# Side-chain changes in a minibinder against FliW

The target is the flagellar assembly factor FliW from Desulfoluna.

Target sequence: MIIPTRQFGSVDIEEEKIVSMPKGMPGFPGKEKFILLSHEEIDPILSFQSVDDPDLAFALMDPFLFMPDYAIDLDAAVRDMAWDVEKPEEIFLYSIINASSDRPEEITANLAGPLLVHTGINEAVQLVITDERYSHKHQIFAAEEAQAEG

Starting binder: QKPSKVRVFFFRRRSGRFLRFLERMAEFLEENGFDKDVIEMIKWLLSLMANSDDDEDVDRLFREVIKILYENGVRDAFEEFLRKLFERLFRR

The two are predicted to dock like this:
Amino acid sequence: MIIPTRQFGSVDIEEEKIVSMPKGMPGFPGKEKFILLSHEEIDPILSFQSVDDPDLAFALMDPFLFMPDYAIDLDAAVRDMAWDVEKPEEIFLYSIINASSDRPEEITANLAGPLLVHTGINEAVQLVITDERYSHKHQIFAAEEAQAEG
Amino acid sequence: QKPSKVRVFFFRRRSGRFLRFLERMAEFLEENGFDKDVIEMIKWLLSLMANSDDDEDVDRLFREVIKILYENGVRDAFEEFLRKLFERLFRR
């Protein structure tokens, strides 16, 4: 099927690759169908594109690239979703990036609300992490004052 | 409900596109005059990742690459590489 997207124009997608969010996307009621889009020009950033809204997409990035100590226990999420995970490689964890500005201090990652994707069944959930180490507005690029020690 | 062995997942790092991204990063560091011994170690680790068929080994090797970048004084150049990546994102 062909869907319009603001970022990539019209994109031909396979319906079986649509990722459902049965618990919804927090802050975006009724947005439950998404597609993971990649473009070599912006690798390794993925676009988590709404199927129903051409203007709604989330930038996703592997949090380990900018936070090598990032670690969370996913067992509760797998149980809550009633996911059957046959292979660990079916599960992907992405940080949602706020990249609405080119100023480095405004580029943030939501480490408290990562996106967990099961690629075997094409379902995703946004988690809520209550660990105090993980900010929902983690600055990927340290401010100049914060880097004074380095 | 079946008990899960899933505890912490790191992204699938075996993909050819992800490995190509890491190779571009290593090329960028080399072109900007970074320590050749560090670059050779990174390239060696990337080669091990490319030839491994064990996702846990690949994840461990990827973590080692990133650790080397952050612990051996290449942090500013690596952050500059990431800044250029985000600039491509804003051009859309």
């Amino acid at each position: 099927m062909i869907i319009p997207t603001r970022q990539f124009g019209s994109v031909d997608i396979e319906e079986e690759k649509i990722v459902s969010m049965p618990k919804g996307m927090p802050g975006f009621p009724g947005k439950e169908k998404f597609i993971l889009l990649s473009h070599e020009e912006i690798d390794p950033i993925l676009s988590f594109q709404s199927v129903d809204d051409p203007d709604l997409a989330f930038a996703l990035m592997d949090p380990f690239l900018f936070m090598p100590d990032y670690a969370i226990d996913l067992d509760a999420a797998v149980r809550d979703m009633a996911w059957d995970v046959e292979k660990p490689e079916e599960i992907f964890l992405y940080s949602i990036i706020n990249a609405s500005s080119d100023r480095p201090e405004e580029i943030t990652a939501n480490l408290a609300g990562p996106l967990l994707v099961h690629t075997g069944i094409n379902e995703a959930v946004q988690l809520v992490i209550t660990d105090e180490r993980y900010s929902h507005k983690h600055q990927i690029f340290a401010a100049e004052e914060a880097q004074a020690e380095g | 409900q079946k008990p899960s062995k899933v505890r912490v997942f790191f992204f699938r790092r075996r993909s050819g596109r992800f490995l190509r991204f890491l190779e571009r990063m290593a090329e960028f560091l080399e072109e900007n005059g970074f320590d050749k011994d560090v670059i050779e170690m990174i390239k060696w680790l990337l080669s091990l990742m490319a030839n491994s068929d064990d996702d846990e080994d690949v994840d461990r090797l990827f973590r080692e690459v990133i650790k080397i970048l952050y612990e051996n004084g290449v942090r500013d150049a690596f952050e500059e590489f990431l800044r250029k990546l985000f600039e491509r994102l804003f051009r859309r």

All structures and all shifts in binding described here are computed predictions, and none has been checked by experiment.

## Round 1: L85I + F90Q

L85I + F90Q improves predicted binding over the starting design, and the pair becomes the parent. In binder helix 4, Ile85 keeps leucine's contacts with target Ile42, Pro44 and Ile45 but leaves Asp43. Phe90 lay against the partly polar target loop from Ala99 to Asp102, plus Ile107. Gln90 instead hydrogen-bonds to the backbone of Ala99 and Ser101. An amide plausibly suits this exposed backbone, although neither change is tested alone.

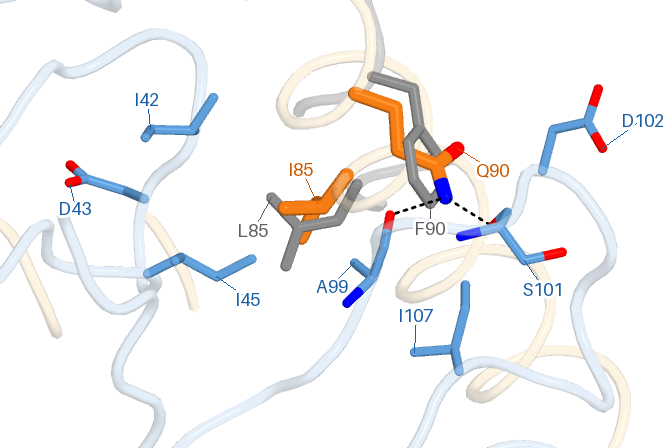
F90Q and L85I near target Ile42, Ile45, Ala99 and Ser101, with old side chains gray, new ones orange and target residues blue. Here and below, any dashes link polar atoms that lie close in one sampled model; only those that persist from model to model count as bonds in the text.

## Round 2: R63V + Y70S

Predicted affinity falls with R63V + Y70S, so the parent stays. In binder helix 3, Arg63 rested against target Phe64 and Tyr70 against target Phe66. Neither shorter replacement keeps a lasting contact, and the binder shifts position. This aromatic patch appears to need side chains with enough reach.

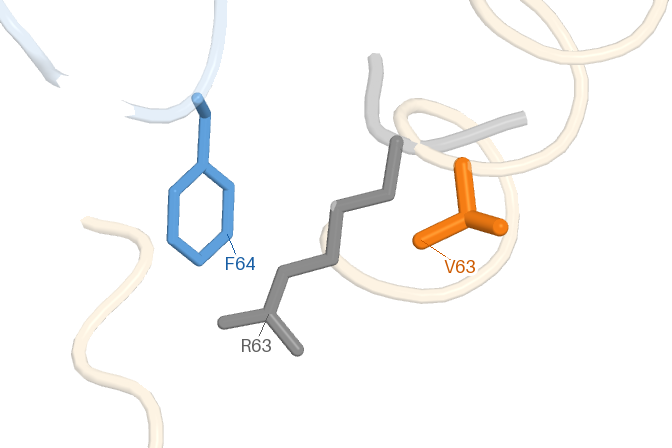
R63V beside target Phe64.

## Round 3: R17H + I66T

R17H + I66T gives a predicted loss and is dropped. Arg17, in binder helix 1, formed a hydrogen bond with target Ser38 and a salt bridge with Asp43. The shorter, mostly neutral histidine hydrogen-bonds only to Asp43. In helix 3, Ile66 covered target Leu65 and Pro68, whereas polar Thr66 merely grazes Phe64 and Pro68. Either site could account for the loss.

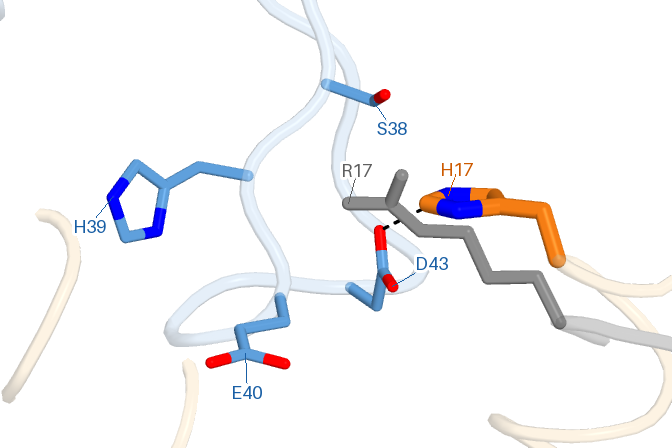
R17H near target Ser38, His39, Glu40 and Asp43.

## Round 4: P3S + S4D + F9Y + R17K

With P3S + S4D + F9Y + R17K, predicted affinity is lower, and the parent is retained. In the binder's N-terminal loop, Ser3 brushes target Asp75 as proline did, Asp4 loses serine's faint contact with it, and the previously unengaged position 9 just reaches target Ile72. Lys17 preserves arginine's bonds to target Ser38 and Asp43. Repulsion between binder Asp4 and target Asp75 is conceivable, but the contacts offer no clear explanation.

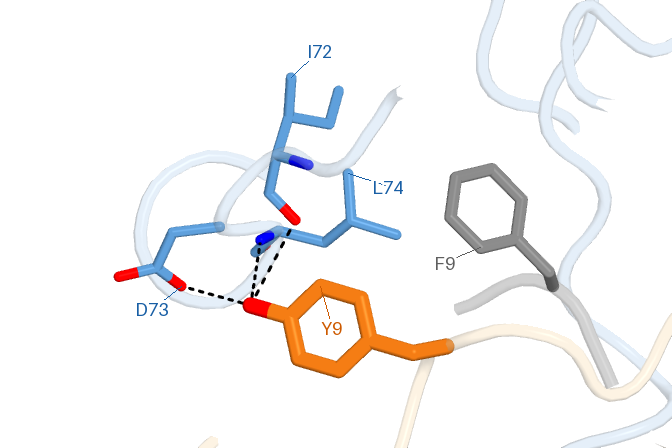
F9Y near target Ile72, Asp73 and Leu74, with the old binder laid onto the new pose.

## Round 5: F9Y + R12S + R13G + Y70F

F9Y + R12S + R13G + Y70F is predicted to destabilize the complex and is not kept. The binder moves, and its Tyr9 pairs backbone to backbone with target Leu36. However, shortening loop residues Arg12 and Arg13 removes the former's contact with target Phe92 and the latter's salt bridge to Asp62. Binder Phe70 leaves target Phe66, and binder Arg17 loses its bridge to Asp43. These losses may outweigh the new pairing.

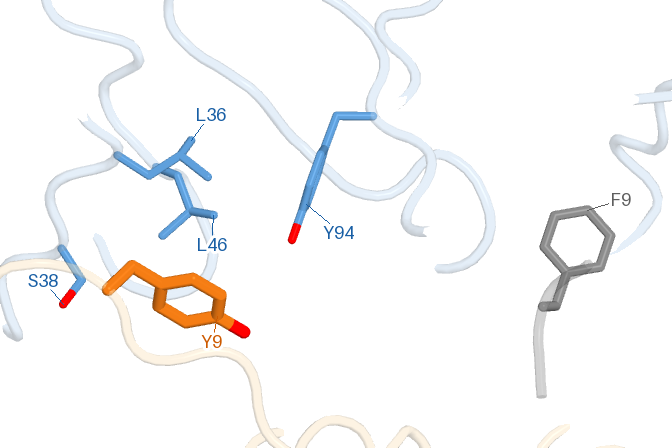
F9Y near target Leu36, Ser38, Leu46 and Tyr94, with the old binder laid onto the new pose.

## Round 6: F10H + F86A

F10H + F86A sharply reduces predicted binding, and the parent stands. No reliable bound arrangement emerges, so the new contacts are unknown. Binder Phe10 touched target Pro88 and Glu89, while Phe86 in helix 4 filled a hydrophobic pocket of target Ile45, Met61, Ile97, Ala99, Ile107, Ile140 and Phe141. Alanine cannot fill that space, making F86A the likelier cause.

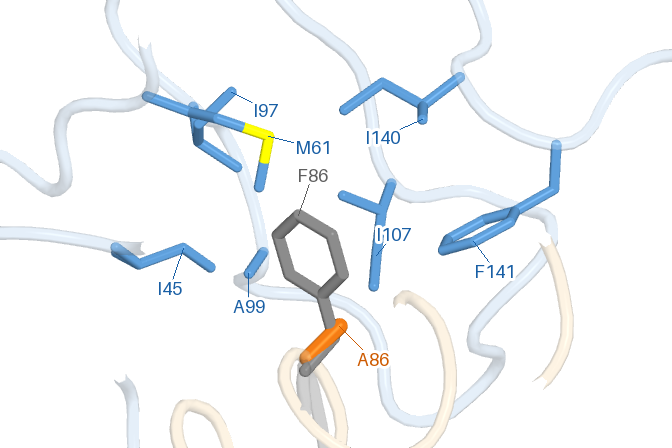
F86A among target Ile45, Met61, Ile97, Ile107 and Phe141.

## Round 7: K2Q + F18Y

Predicted binding is essentially unchanged by K2Q + F18Y, which is not adopted. Binder position 2 stays off the target. In helix 1, Phe18 was also unengaged, but Tyr18 hydrogen-bonds to target Asp62 and touches Leu65. As the binder shifts, its Arg14 takes over the Asp62 salt bridge from Arg13, and its Arg12 leaves target Phe92. Gains and losses seem to cancel.

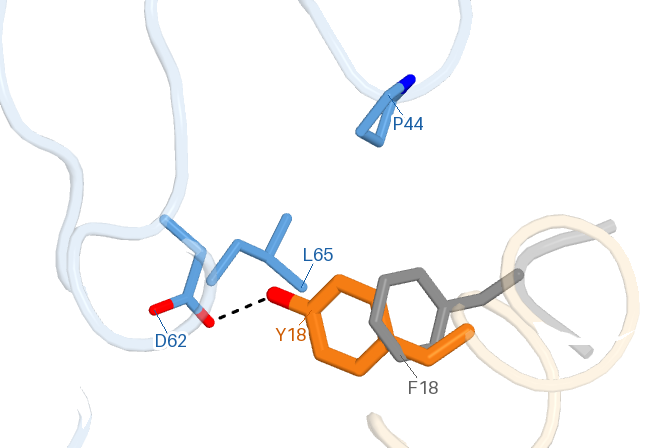
F18Y near target Pro44, Asp62 and Leu65.

## Round 8: F10A + F78V + E79K

The set F10A + F78V + E79K lowers predicted affinity and is discarded. Binder Ala10 gives up the ring's contacts with target Pro88 and Glu89. In helix 4, Val78 skims target Leu65, as phenylalanine did. Lys79 stays against target Phe141, removes a like-charge approach to Glu145 and hydrogen-bonds to the Ile140 backbone. That looks favorable, so the cost may lie in the N-terminal loop, where Arg12 and Arg13 also lose their partners as the binder moves.

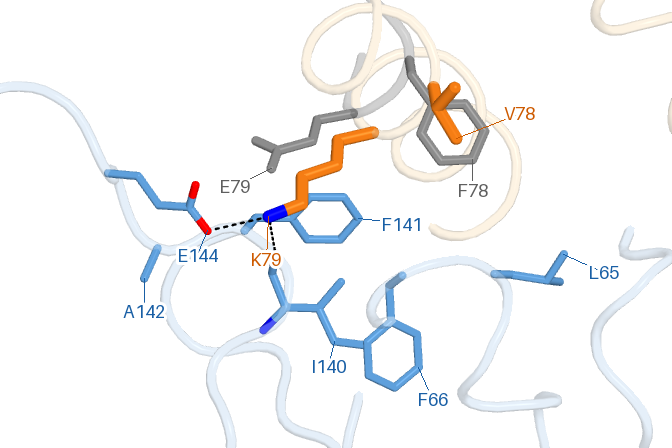
E79K and F78V near target Leu65, Phe66, Ile140 and Phe141.

## Round 9: R14H + D55P + E79L + L89F

R14H + D55P + E79L + L89F yields a predicted gain and becomes the parent. In binder helix 4, Phe89 extends leucine's contacts with target Ile42 and Ile45 to Gln7, Ala59 and Ala99, apparently filling spare room. Leu79 keeps target Phe141 without placing a negative charge near Glu145. In helix 3, Pro55 settles against target Glu89, which the like-charged aspartate only brushed. Binder position 14 remains unengaged.

The binder also shifts, bringing its Val6 against target Phe8 and Leu37 and its residue 9 into backbone pairing with Leu36. No single change can be credited.

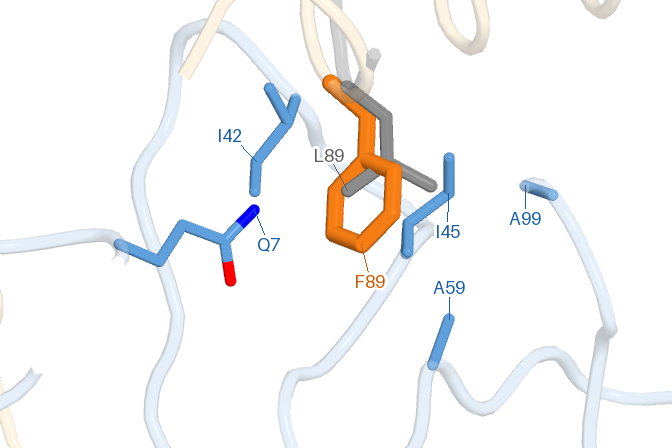
L89F among target Gln7, Ile42, Ile45, Ala59 and Ala99.

## Round 10: S4E + F10H + F11M + F89W

S4E + F10H + F11M + F89W leaves predicted affinity about level, so the parent is kept. Binder Glu4 loses serine's backbone bonds to target Phe8 and Ser10. His10 leaves the Val19 and Leu36 patch that phenylalanine covered, and Met11 trades target Asp43, Pro44, Leu46 and Tyr94 for Phe92 and Thr119. Binder Trp89 stays in its pocket, losing Ala99 but reaching Ser47 and Phe58. The pocket evidently accommodates a larger ring, and the tolerance of His10 here further implicates F86A in round 6.

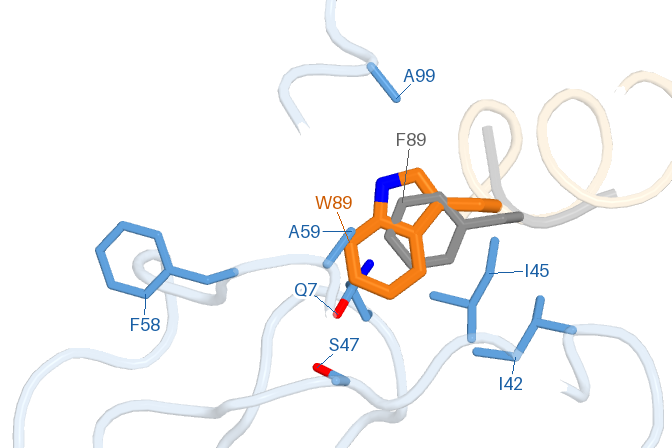
F89W among target Gln7, Ile42, Ile45, Ser47, Phe58 and Ala59.

## Round 11: F62K + Y70F

A large predicted loss follows F62K + Y70F, and both changes are dropped. In binder helix 3, Phe62 lay against target Phe64 and Leu65, whereas Lys62 only grazes Asp62 and Phe64. Binder Phe70 still contacts target Phe66 and Pro68 but lacks the hydroxyl that bonded to the Leu65 backbone in this parent. Replacing a ring with a charge on a hydrophobic patch is probably costly, and the missing bond may add to it.

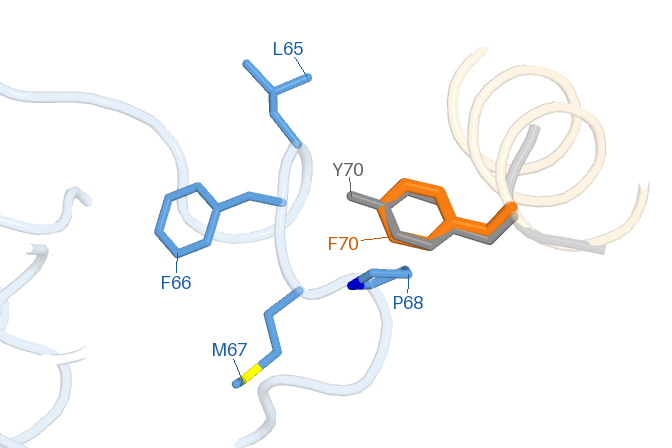
Y70F near target Leu65, Phe66, Met67 and Pro68.

## Round 12: F9Y + L48Q + R92F

F9Y + L48Q + R92F is predicted to stabilize the complex and is carried forward. At the binder's C-terminus, Arg92 touched target Gln7 and Phe8 and formed a salt bridge with Glu41. Binder Phe92 gives up the bridge but spreads across Gln7, Phe8, His39, Glu41 and Ile42. Binder Tyr9 keeps phenylalanine's contacts with target Leu36 and Ser38, and position 48 in helix 2 stays clear of the target. Broader packing at position 92 is the most plausible source of the gain, though it is not isolated.

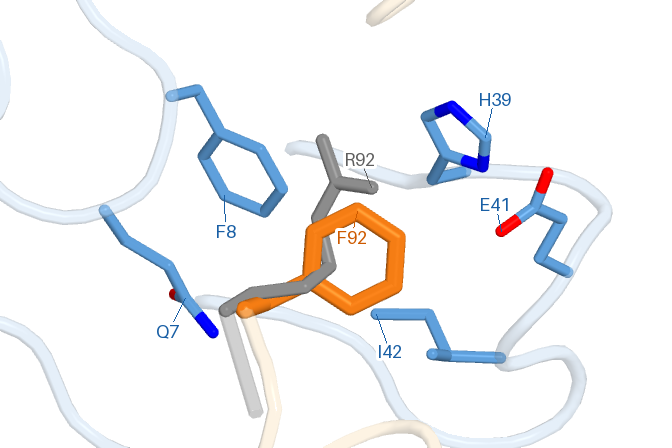
R92F near target Gln7, Phe8, His39, Glu41 and Ile42.

## Round 13: R83A + Q90N

R83A + Q90N makes no appreciable difference to predicted binding, and the parent remains. In binder helix 4, Ala83 loses arginine's contact with target Pro104 but still meets Phe141. Asn90 reproduces glutamine's hydrogen bonds to the target backbone at Ala99 and Ser101. Either amide seems adequate, and the long side chain at 83 appears dispensable.

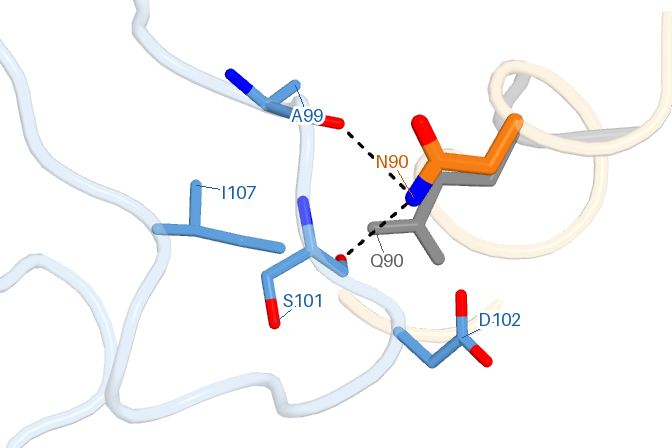
Q90N near target Ala99, Ser101, Asp102 and Ile107.

## Round 14: R13K + R75L

Predicted binding is reduced by R13K + R75L, which is set aside. Despite keeping the charge, binder Lys13 does not reproduce arginine's salt bridge to target Asp62 and only brushes Phe92. Position 75 in helix 4 has no lasting contact either way. Binder Val6, Phe10 and Phe11 also lose some packing. Arginine may help seat this loop, although its bridge disappeared in round 10 without a net predicted cost.

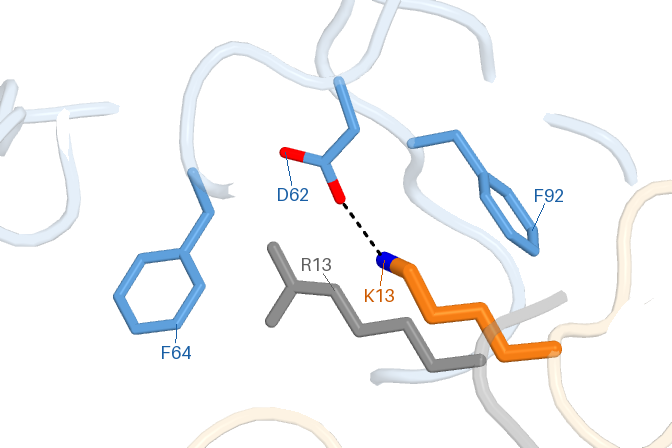
R13K near target Asp62, Phe64 and Phe92.

## Round 15: V6L + R7T + Y9F + F89T

With V6L + R7T + Y9F + F89T, predicted affinity falls steeply, and the parent is retained. The binder's N-terminal loop relocates. Leu6 moves from target Phe8, Val11 and Leu37 to Leu74, Pro88 and Ile91. Positions 7 and 9 lose their backbone pairing with target Ser38 and Leu36, ending up near Asp75 and Pro88, respectively. In helix 4, small, polar Thr89 keeps only target Ile42. The displaced loop and underfilled pocket may both contribute, while Phe9 is a less likely cause because it paired normally in the previous parent.

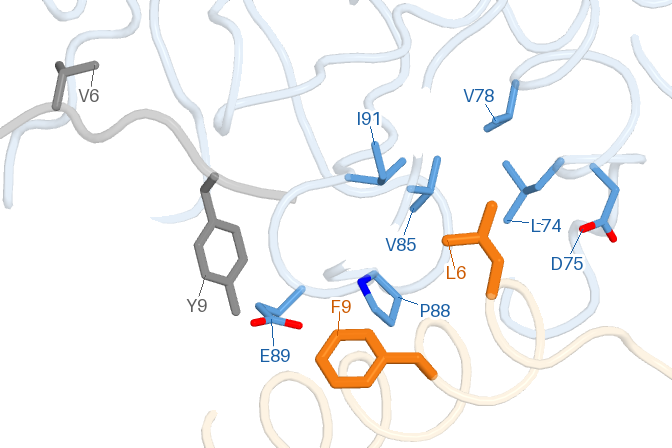
V6L and Y9F near target Leu74, Pro88, Glu89 and Ile91, with the old binder laid onto the new pose.

## Round 16: R17K + E56M

After R17K + E56M, predicted affinity is about the same, and neither change is kept. Binder Lys17 holds the hydrogen bond to target Ser38 but loses arginine's Glu40 contact and Asp43 salt bridge. In helix 3, Met56 reaches target Pro88, where glutamate had no stable partner. Either the bridge matters little here or the new nonpolar contact compensates.

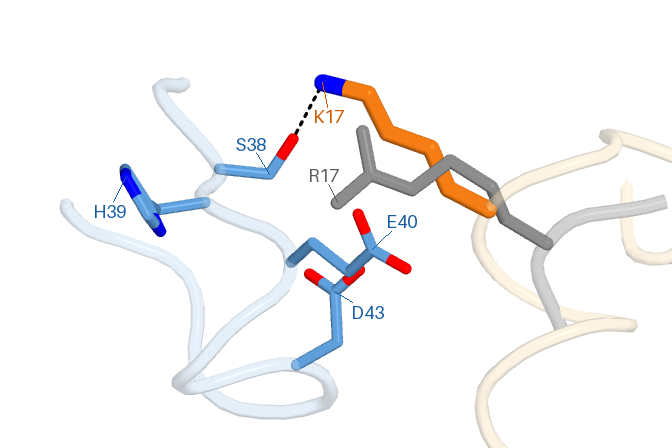
R17K near target Ser38, His39, Glu40 and Asp43.

## Round 17: R17E + R24H + F62L + R75I

R17E + R24H + F62L + R75I leaves predicted affinity far lower and is not adopted. Binder Glu17 loses arginine's bonds and places a negative charge against target Asp43. Nearby, binder His24 loses a faint contact with target Glu40 and Asp43. Binder Leu62 keeps target Phe64 but not Leu65, and position 75 remains unengaged. Charge repulsion and thinner hydrophobic coverage are both plausible causes.

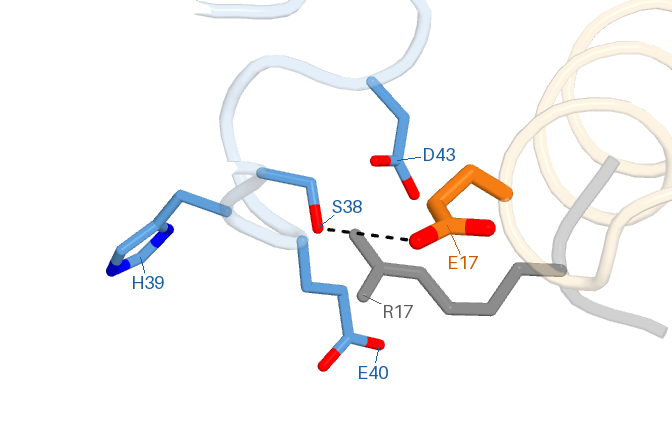
R17E near target Ser38, His39, Glu40 and Asp43.

## Final design

The best design is the parent from round 12, carrying F9Y + R14H + L48Q + D55P + E79L + L85I + L89F + F90Q + R92F. Its predicted binding is greatly improved over the start, and its interface is modelled with confidence.

Final binder: QKPSKVRVYFFRRHSGRFLRFLERMAEFLEENGFDKDVIEMIKWLLSQMANSDDPEDVDRLFREVIKILYENGVRDAFLEFLRKIFERFQRF

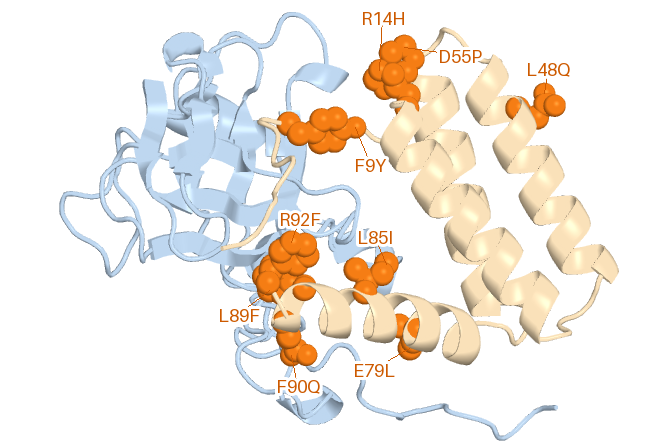
The final complex, with the target pale blue, the binder pale orange and side chains that differ from the start as orange spheres.

## What the predictions favor against FliW

Because changes were made in groups, these preferences are inferences. The predictions favor large hydrophobic side chains along binder helix 4 and the C-terminus: Phe86 in the pocket around target Met61 and Ile97, phenylalanine or tryptophan at 89 beside target Ile42 and Ile45, and Phe92 near target Phe8 and His39. Binder Ile85 and uncharged Leu79 flank this core, while position 90 suits an amide that can bond to the target backbone.

In binder helix 3, they favor Phe62, Ile66 and Tyr70, with long Arg63, over the target's Phe64 to Pro68 patch. The N-terminal loop does best with Val6 against target Phe8 and Leu37, and with positions 7 and 9 paired to the target backbone at Ser38 and Leu36. Arginine is preferred at binder position 13, facing target Asp62, and arginine or possibly lysine at 17, facing Ser38 and Asp43.

The changes to avoid are those accompanying the largest predicted losses: small residues at binder positions 86 or 89, loss of the ring at 62, a negative charge at 17, and substitutions that pull the N-terminal loop off the target strand. Removing the Tyr70 hydroxyl also warrants caution.